# Mutations in an antibody Fv designed against a putative gamma-glutamylcyclotransferase

The target is a putative gamma-glutamylcyclotransferase from Chloroflexota: MFNILFTYGTLQYPDVQQAVFGRVTQMTPDILDGFIKEQIVLGDNSYPIIRQNPKTFVIGKRMQVTPEELVLIDRYETSAYRRIRVTLRSGLSAWVYCE

The starting Fv, numbered sequentially along each chain, is: VH: EVQLVQSGAEVKKPGESLRISCKGSGYTFILYKIEWVRQMPGKGLEWMGDIDPRDSTTTYSPSFQGHVTISADKSISTAYLQWSSLKASDTAMYYCARRELDDPRGLDYWGQGTLVTVSS VL: DIVMTQTPLSLPVTPGEPASISCKSSQSLLNEEYELQALTWYLQKPGQSPQLLIYWASRRASGVPDRFSGSGSGTDFTLKISRVEAEDVGVYYCQNTKKPPYTFGQGTKLEIK

In silico complex, binder last:
Amino acid sequence: MFNILFTYGTLQYPDVQQAVFGRVTQMTPDILDGFIKEQIVLGDNSYPIIRQNPKTFVIGKRMQVTPEELVLIDRYETSAYRRIRVTLRSGLSAWVYCE
Amino acid sequence: EVQLVQSGAEVKKPGESLRISCKGSGYTFILYKIEWVRQMPGKGLEWMGDIDPRDSTTTYSPSFQGHVTISADKSISTAYLQWSSLKASDTAMYYCARRELDDPRGLDYWGQGTLVTVSS
Amino acid sequence: DIVMTQTPLSLPVTPGEPASISCKSSQSLLNEEYELQALTWYLQKPGQSPQLLIYWASRRASGVPDRFSGSGSGTDFTLKISRVEAEDVGVYYCQNTKKPPYTFGQGTKLEIK
Repeated sequence: MFNILFTYGTLQYPDVQQAVFGRVTQMTPDILDGFIKEQIVLGDNSYPIIRQNPKTFVIGKRMQVTPEELVLIDRYETSAYRRIRVTLRSGLSAWVYCE
Repeated sequence: EVQLVQSGAEVKKPGESLRISCKGSGYTFILYKIEWVRQMPGKGLEWMGDIDPRDSTTTYSPSFQGHVTISADKSISTAYLQWSSLKASDTAMYYCARRELDDPRGLDYWGQGTLVTVSS
Repeated sequence: DIVMTQTPLSLPVTPGEPASISCKSSQSLLNEEYELQALTWYLQKPGQSPQLLIYWASRRASGVPDRFSGSGSGTDFTLKISRVEAEDVGVYYCQNTKKPPYTFGQGTKLEIK
């Protein structure tokens, strides 16, 4: 059973996908309305993070993942992010990592 | 804080080689392209080219193709712009700036610029 | 190459009054993948590096005051300043951010008269 994941950060990269869940998958451009992409400082670096904002949107990519792969991605994202369900501009239901 | 720190001003003669640098800090370097922009004295901005530091894929403006080389060393978060043989017309301010990969926002952080003067 | 044409090239203004800058591209800047306009605006204040003002034609960058607004589509774009302040002095550039080469307009010098 496949889920849809919307990514706006490092999971867009094939080498990260390979390292995190052991395969590279096709991705399709999409938009998440009602969120804003900002930065979070973790250690010495800034990373992208999103939070709700009804006036803006986030561009990114969607991909198909299995429930088992979501567990691996949850581990990769750590406690710095939480995973929620959203509706993308395409109309598809997807998971996203956010504040 | 996000910073792009460029190497210092250079005074050179025609025919000499030169490499200038742009070091990024305070962010994940491989998430961004580094782009180079020329500004000749009293003139506007000219896009020269960019590099994806993950795989060193470069794109050049046709005006600069074959005249400069853009490179990066991601292990030290640094991009480079270099000439094998400088011309007097290369006298300009050179900026590096970053653009987020796969989110074509603008160039959100810029280096302080490197002034290159090429004269006899 | 996409040619970017700005008008006016010089814009003297009185503080507190509005200002408007036009940018025209030789080709559509519509990014068909996202259905967004790939047009970006910068300000270069005297003696400084350029700074990002507006991306995707109308989205303000972080920290940019709301007196700045961008609009337009296709080949015609406008930057507006609702009430010019002394700190707004400098040269404004539009940029094609659709495809390389990512060309700039010639610049519009905004100055206090």

None of these binders has been made or tested, and all structures and outcomes are predictions.

## Glutamate in place of heavy Arg54, glycine in place of light Leu36

The predicted change is a large decrease in binding from the starting design, the initial reference. Heavy Arg54 originally rests on target Tyr13 and pairs with target Asp15, while light Leu36 covers target Ile31 and Phe57. The variant cannot be placed reliably, plausibly reflecting charge repulsion and lost hydrophobic surface.

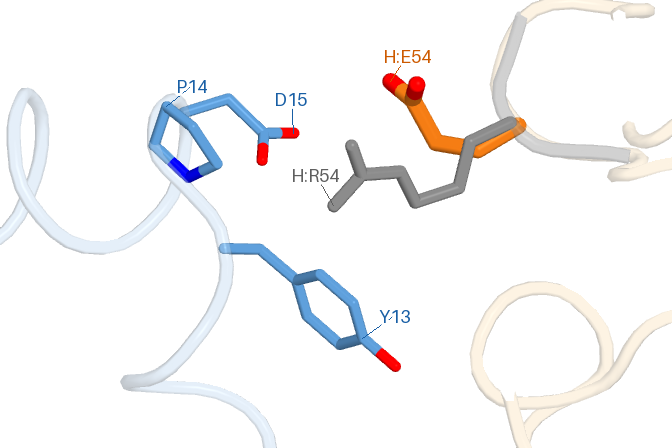
Glutamate in place of heavy Arg54 is overlaid on the reference pose (old side chain gray, new orange) beside target Tyr13, Pro14 and Asp15 (blue). These views use one predicted model apiece and draw its polar contacts as dashes; the text goes by what most predictions agree on, which may be fewer bonds.

## Histidine in place of heavy Tyr32, asparagine in place of heavy Asp102

These mutations keep predicted affinity near the reference baseline and are not retained. Heavy Asn102 replaces glancing contacts with packing against target Gln12 and a hydrogen bond to target Tyr13, while heavy His32 loses a marginal contact with target Gln39.

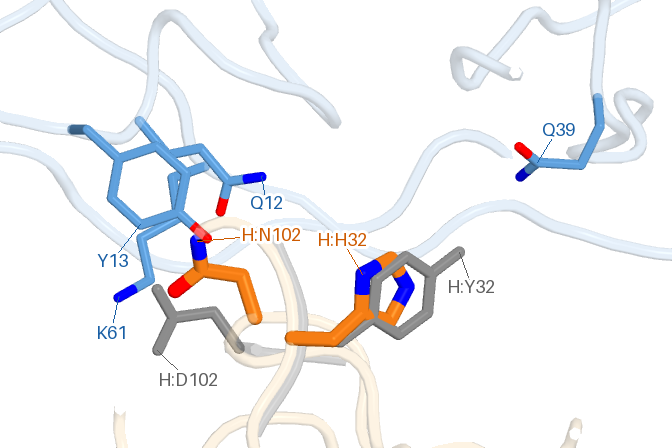
Heavy Asn102 and His32 appear with target Gln12, Tyr13 and Gln39.

## Methionine in place of heavy Leu31 and Asp103, isoleucine in place of heavy Leu101

Modelled binding is greatly weakened, and no dependable pose emerges. Both leucines lie against target Tyr13 in the reference, and heavy Asp103 forms a salt bridge with target Lys37. Reshaped packing, the missing charge or both could be responsible.

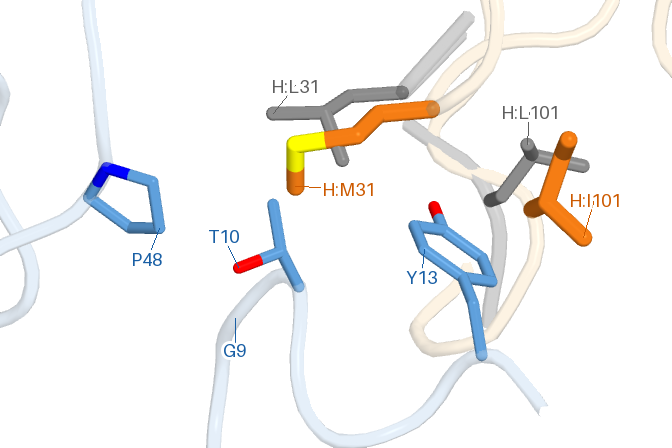
Heavy Met31 and Ile101 appear with target Thr10 and Tyr13.

## Asparagine in place of heavy Leu31, methionine in place of heavy Arg99

Computed binding comes out about equal to the reference, which stands. Heavy Asn31 meets target Tyr13 as leucine does, suggesting that this ring tolerates a polar neighbour. Neither residue at heavy position 99 consistently reaches the target.

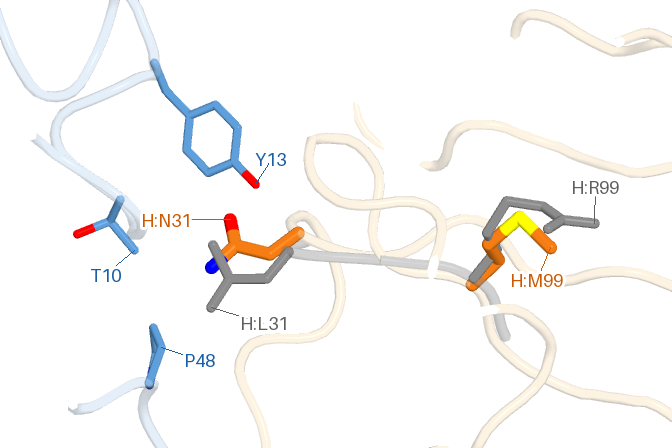
Heavy Asn31 and Met99 appear with target Thr10 and Tyr13.

## Asparagine in place of heavy Leu31, aspartate in place of light Glu33

This variant is predicted to outbind the reference and replaces it. Heavy Asn31 only grazes target Thr10 and Tyr13, and the shorter light Asp33 stays against target Pro29. The preceding variant hints that aspartate matters here, but the contacts do not explain the gain.

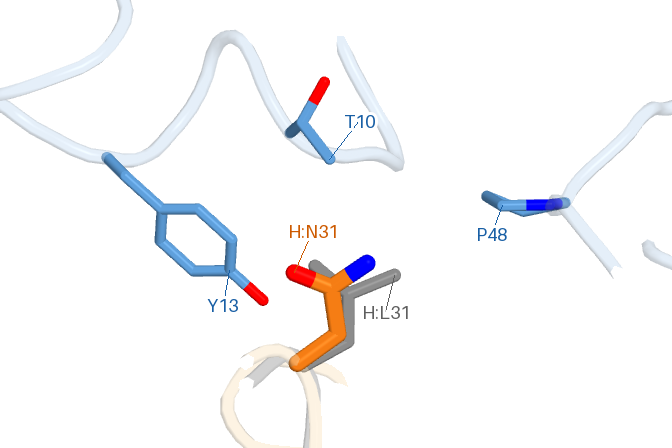
Heavy Asn31 appears with target Thr10, Tyr13 and Pro48.

## Glycine in place of heavy Asp102, proline in place of light Tyr34

Binding is expected to be far looser, with no reliable pose. In the reference, heavy Asp102 contacts target Gln12, while light Tyr34 covers target Pro29, Ile31 and Ile59 and hydrogen-bonds to the backbone of target Gly60. Besides removing these side chains, flexible glycine and rigid proline may distort the loops.

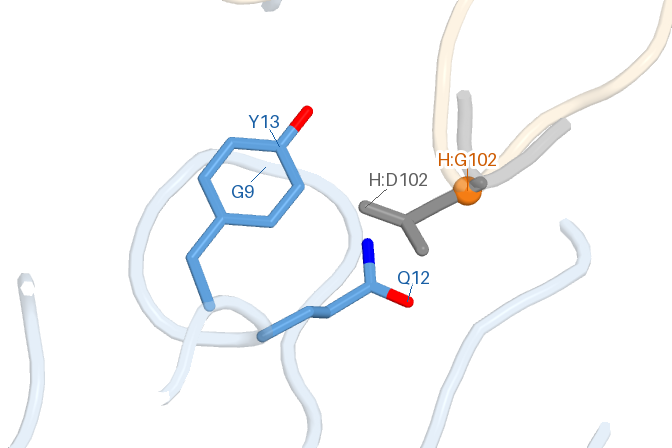
Heavy Gly102 is overlaid on the reference pose beside target Gln12 and Tyr13.

## Tyrosine in place of heavy Arg105, phenylalanine in place of light Leu36, threonine in place of light Arg59

The computed effect is a decrease in binding. Heavy Tyr105 removes a positive charge beside target Lys37, and both new rings reach target Ile59. Light Thr59 trades target Phe57 for a hydrogen bond to target Thr56. However, heavy Asp102 and Asp103 lose their packing against target Gln12 and Ile59, possibly through crowding.

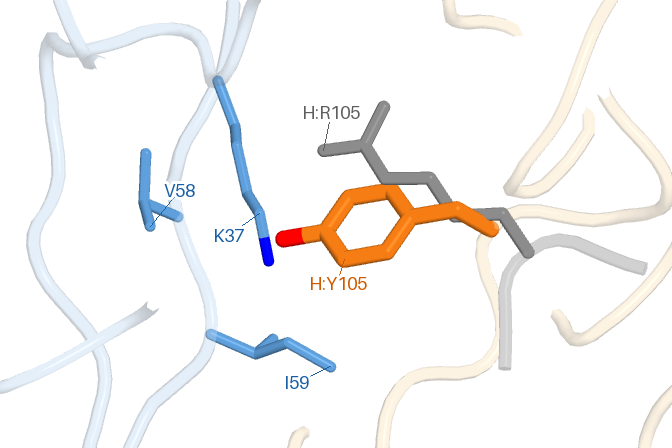
Heavy Tyr105 appears with target Lys37 and Ile59.

## Glutamate in place of heavy Asp102, serine in place of light Arg59

This pair raises predicted affinity and is carried forward. Heavy Glu102 keeps target Gln12, adds target Tyr13 and forms a salt bridge with target Lys61, presumably because its extra methylene extends its reach. Light Ser59 largely releases target Phe57, while light Tyr34 and Leu36 gain target Asp30 and Ile31, respectively. Either mutation may contribute.

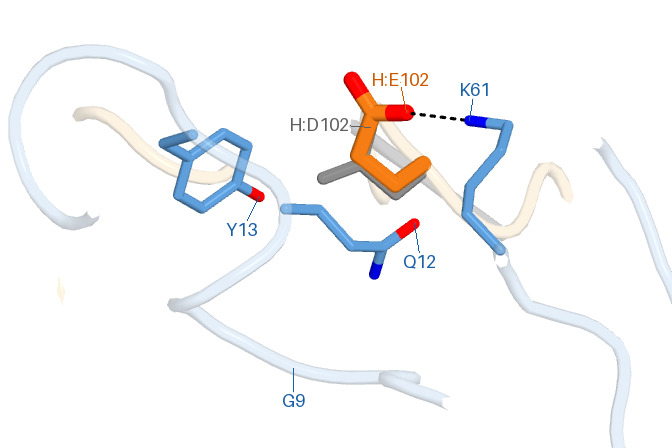
Heavy Glu102 appears with target Gln12, Tyr13 and Lys61.

## Isoleucine in place of heavy Thr28, valine in place of heavy Ile30

Modelled binding is essentially unchanged, so the reference stays. The larger, nonpolar heavy Ile28 settles against target Asn45 and Tyr47, which threonine only brushes, without evident benefit. Heavy position 30 has no lasting contact before or after.

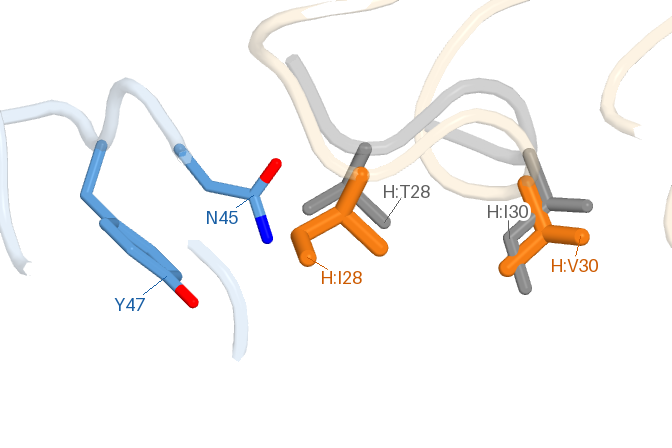
Heavy Ile28 and Val30 appear with target Asn45 and Tyr47.

## Isoleucine in place of heavy Thr28, glutamine in place of heavy Asp52, alanine in place of heavy Arg99

Predicted binding comes out stronger, making this the new reference. Heavy Ile28 again engages target Asn45 and Tyr47, whereas heavy positions 52 and 99 lack stable contacts throughout. Since the same packing accompanies a neutral result above, the removed charges may act indirectly, perhaps on loop shape.

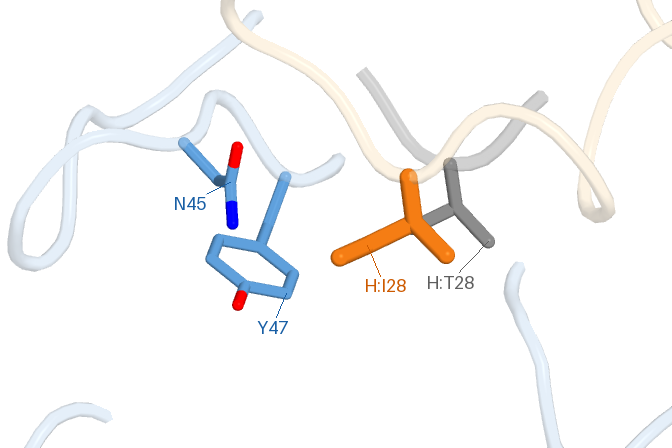
Heavy Ile28 appears with target Asn45 and Tyr47.

## Isoleucine in place of heavy Tyr32, tryptophan in place of heavy Arg54, phenylalanine in place of light Tyr34

The variant is predicted to underperform the reference by a wide margin. Both new heavy residues disengage, forfeiting arginine's salt bridge to target Asp15. Light Phe34, lacking the hydroxyl, loses the hydrogen bond to target Gly60 and contact with target Asp30 and Ile31. Aromatic bulk seems a poor substitute for these polar interactions.

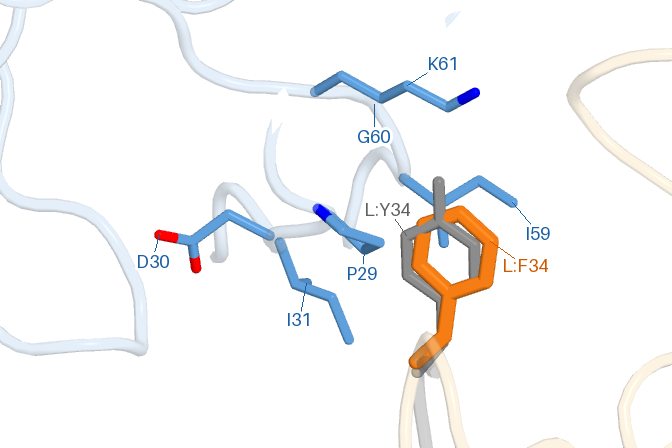
Light Phe34 appears with target Pro29, Ile59 and Gly60.

## Phenylalanine in place of heavy Asp103, leucine in place of light Asp33 and Tyr34

Much looser binding is expected. Heavy Phe103 touches target Pro29, Ile59 and Lys61 but cannot form aspartate's salt bridge with target Lys37. Light Leu33 leaves target Pro29, and light Leu34 keeps only target Ile31 and Ile59. Added hydrophobicity apparently fails to repay these losses.

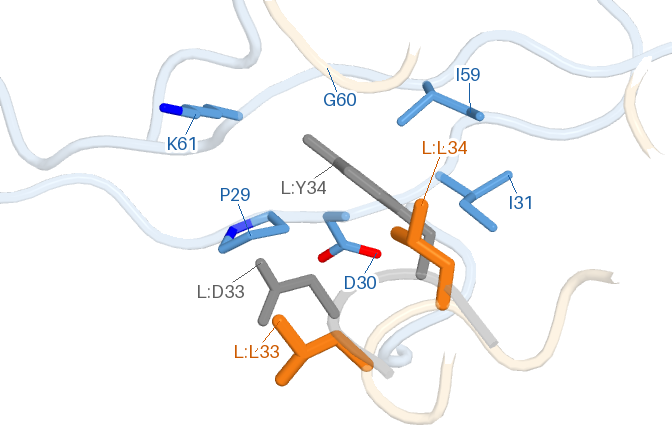
Light Leu33 and Leu34 appear with target Pro29, Ile31 and Ile59.

## Histidine in place of heavy Tyr27, valine in place of heavy Ile30

The computed change in binding is negligible, and neither mutation is kept. Heavy His27 preserves the backbone hydrogen bond to target Asn45, which probably depends little on the side chain. Heavy position 30 remains unengaged.

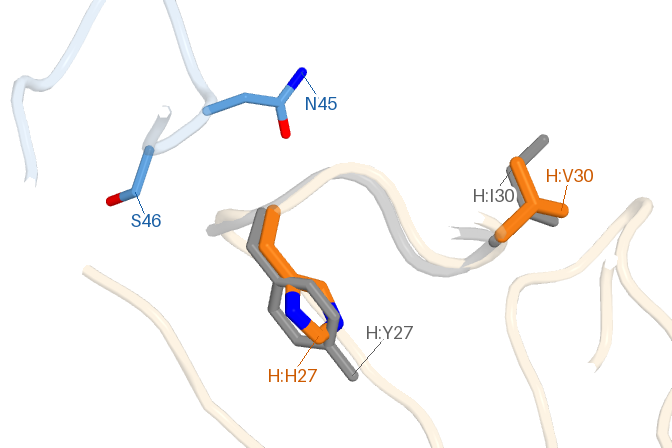
Heavy His27 and Val30 appear with target Asn45 and Ser46.

## Histidine in place of heavy Tyr27, valine in place of heavy Ile30, glycine in place of light Glu35

Predicted affinity stays near baseline, leaving the reference in place. The heavy mutations behave as before. Neither light Glu35 nor its replacement holds a target contact, suggesting that this side chain is dispensable.

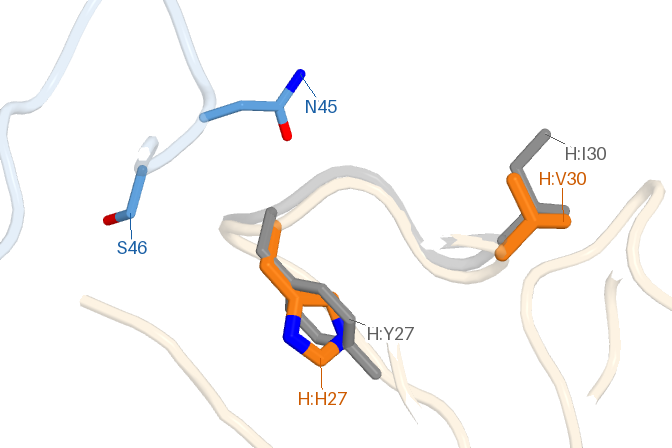
This variant's heavy His27 and Val30 appear with target Asn45 and Ser46.

## Glycine in place of heavy Tyr32, arginine in place of light Tyr34

Modelled binding is sharply weakened. Light Arg34 hydrogen-bonds to the backbone of target Asp30 and Gly60 but loses target Ile31, and light Asp33 leaves target Pro29. Hydrogen bonds may not replace the ring, although heavy Gly32, which loses only a faint contact with target Gln39, could also loosen its loop.

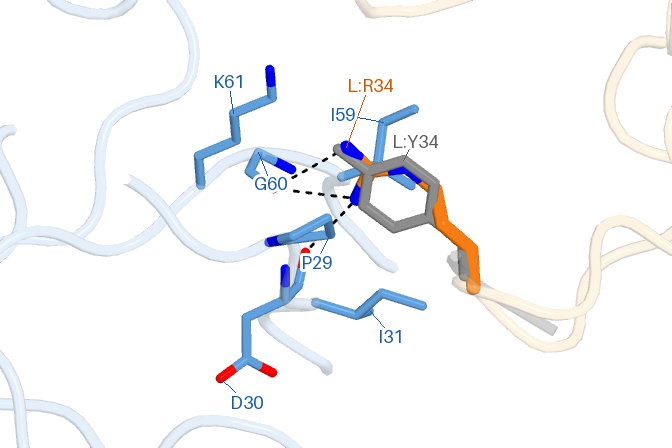
Light Arg34 appears with target Asp30, Ile31 and Gly60.

## Leucine in place of heavy Asn31 and Arg54, glutamate in place of light Asp33

Computed binding comes out weaker than for the reference. The two restored starting residues, heavy Leu31 and light Glu33, still contact target Tyr13 and Pro29, respectively. Heavy Leu54 loses target Tyr13 and the salt bridge to target Asp15, a likely cost, though the reversions also undo an earlier gain.

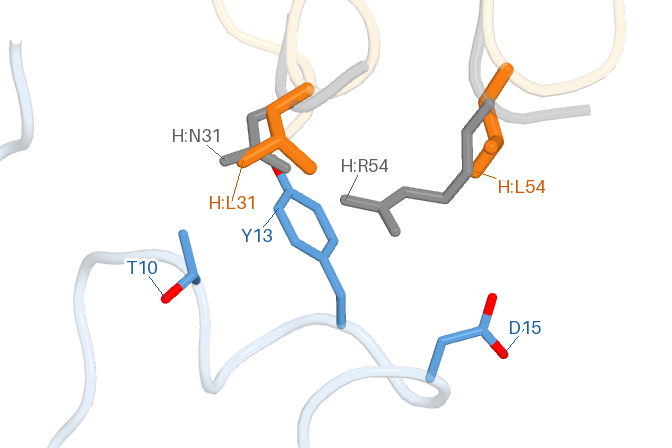
Heavy Leu31 and Leu54 appear with target Tyr13 and Asp15.

## Asparagine in place of heavy Gly26, leucine in place of light Asp33

This variant is predicted to fall short of the reference. Heavy Asn26 retains the backbone hydrogen bond with target Ser46, and light Leu33 still meets target Pro29. Light Tyr34 loses target Asp30, but the contacts otherwise offer little explanation.

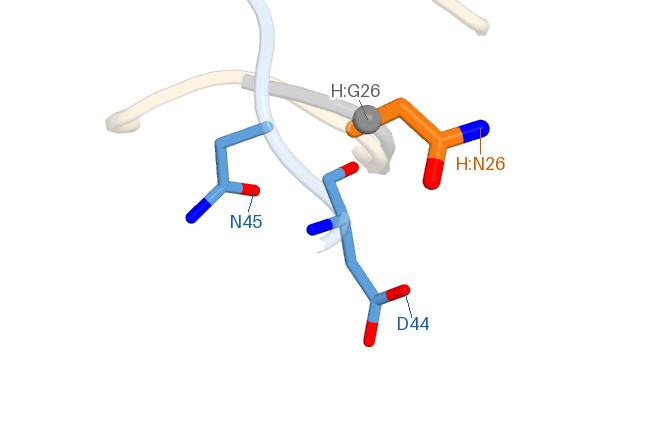
Heavy Asn26 appears with target Asp44 and Asn45.

## The accumulated mutations

The best design carries heavy Ile28, Asn31, Gln52, Ala99 and Glu102 with light Asp33 and Ser59. It is predicted to bind far better than the starting design, through a confidently modelled interface.

Its sequence is: VH: EVQLVQSGAEVKKPGESLRISCKGSGYIFINYKIEWVRQMPGKGLEWMGDIQPRDSTTTYSPSFQGHVTISADKSISTAYLQWSSLKASDTAMYYCARAELEDPRGLDYWGQGTLVTVSS VL: DIVMTQTPLSLPVTPGEPASISCKSSQSLLNEDYELQALTWYLQKPGQSPQLLIYWASSRASGVPDRFSGSGSGTDFTLKISRVEAEDVGVYYCQNTKKPPYTFGQGTKLEIK

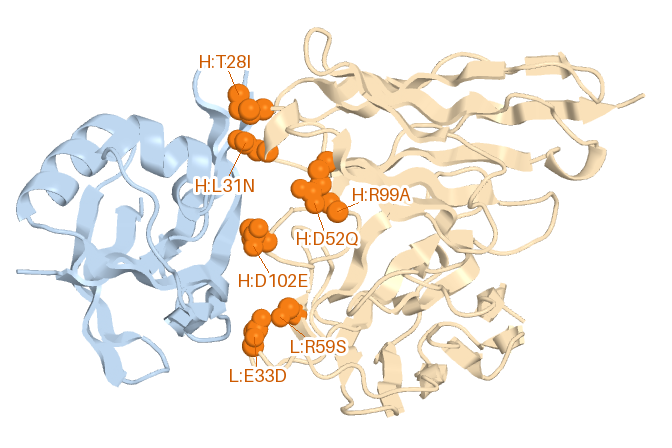
The final complex shows the target in pale blue, the binder in pale orange and mutated side chains as orange spheres.

The predictions favor complementary charges on the heavy chain: Arg54 facing target Asp15, Glu100 and Asp103 facing target Lys37, and Glu102 reaching target Lys61. Heavy Asn31 and Leu101 lie against target Tyr13, while heavy positions 26 and 27 supply backbone hydrogen bonds.

On the light chain, they favor a short acid at position 33 and tyrosine at 34, combining aromatic packing with a hydrogen bond to target Gly60. Hydrophobic light Leu36 and Trp56 together cover target Ile31, Phe57 and Ile59. Although the mutations come in groups, the predictions consistently argue against replacing heavy Arg54, heavy Asp103 or light Tyr34, and against trading salt bridges for nonpolar bulk.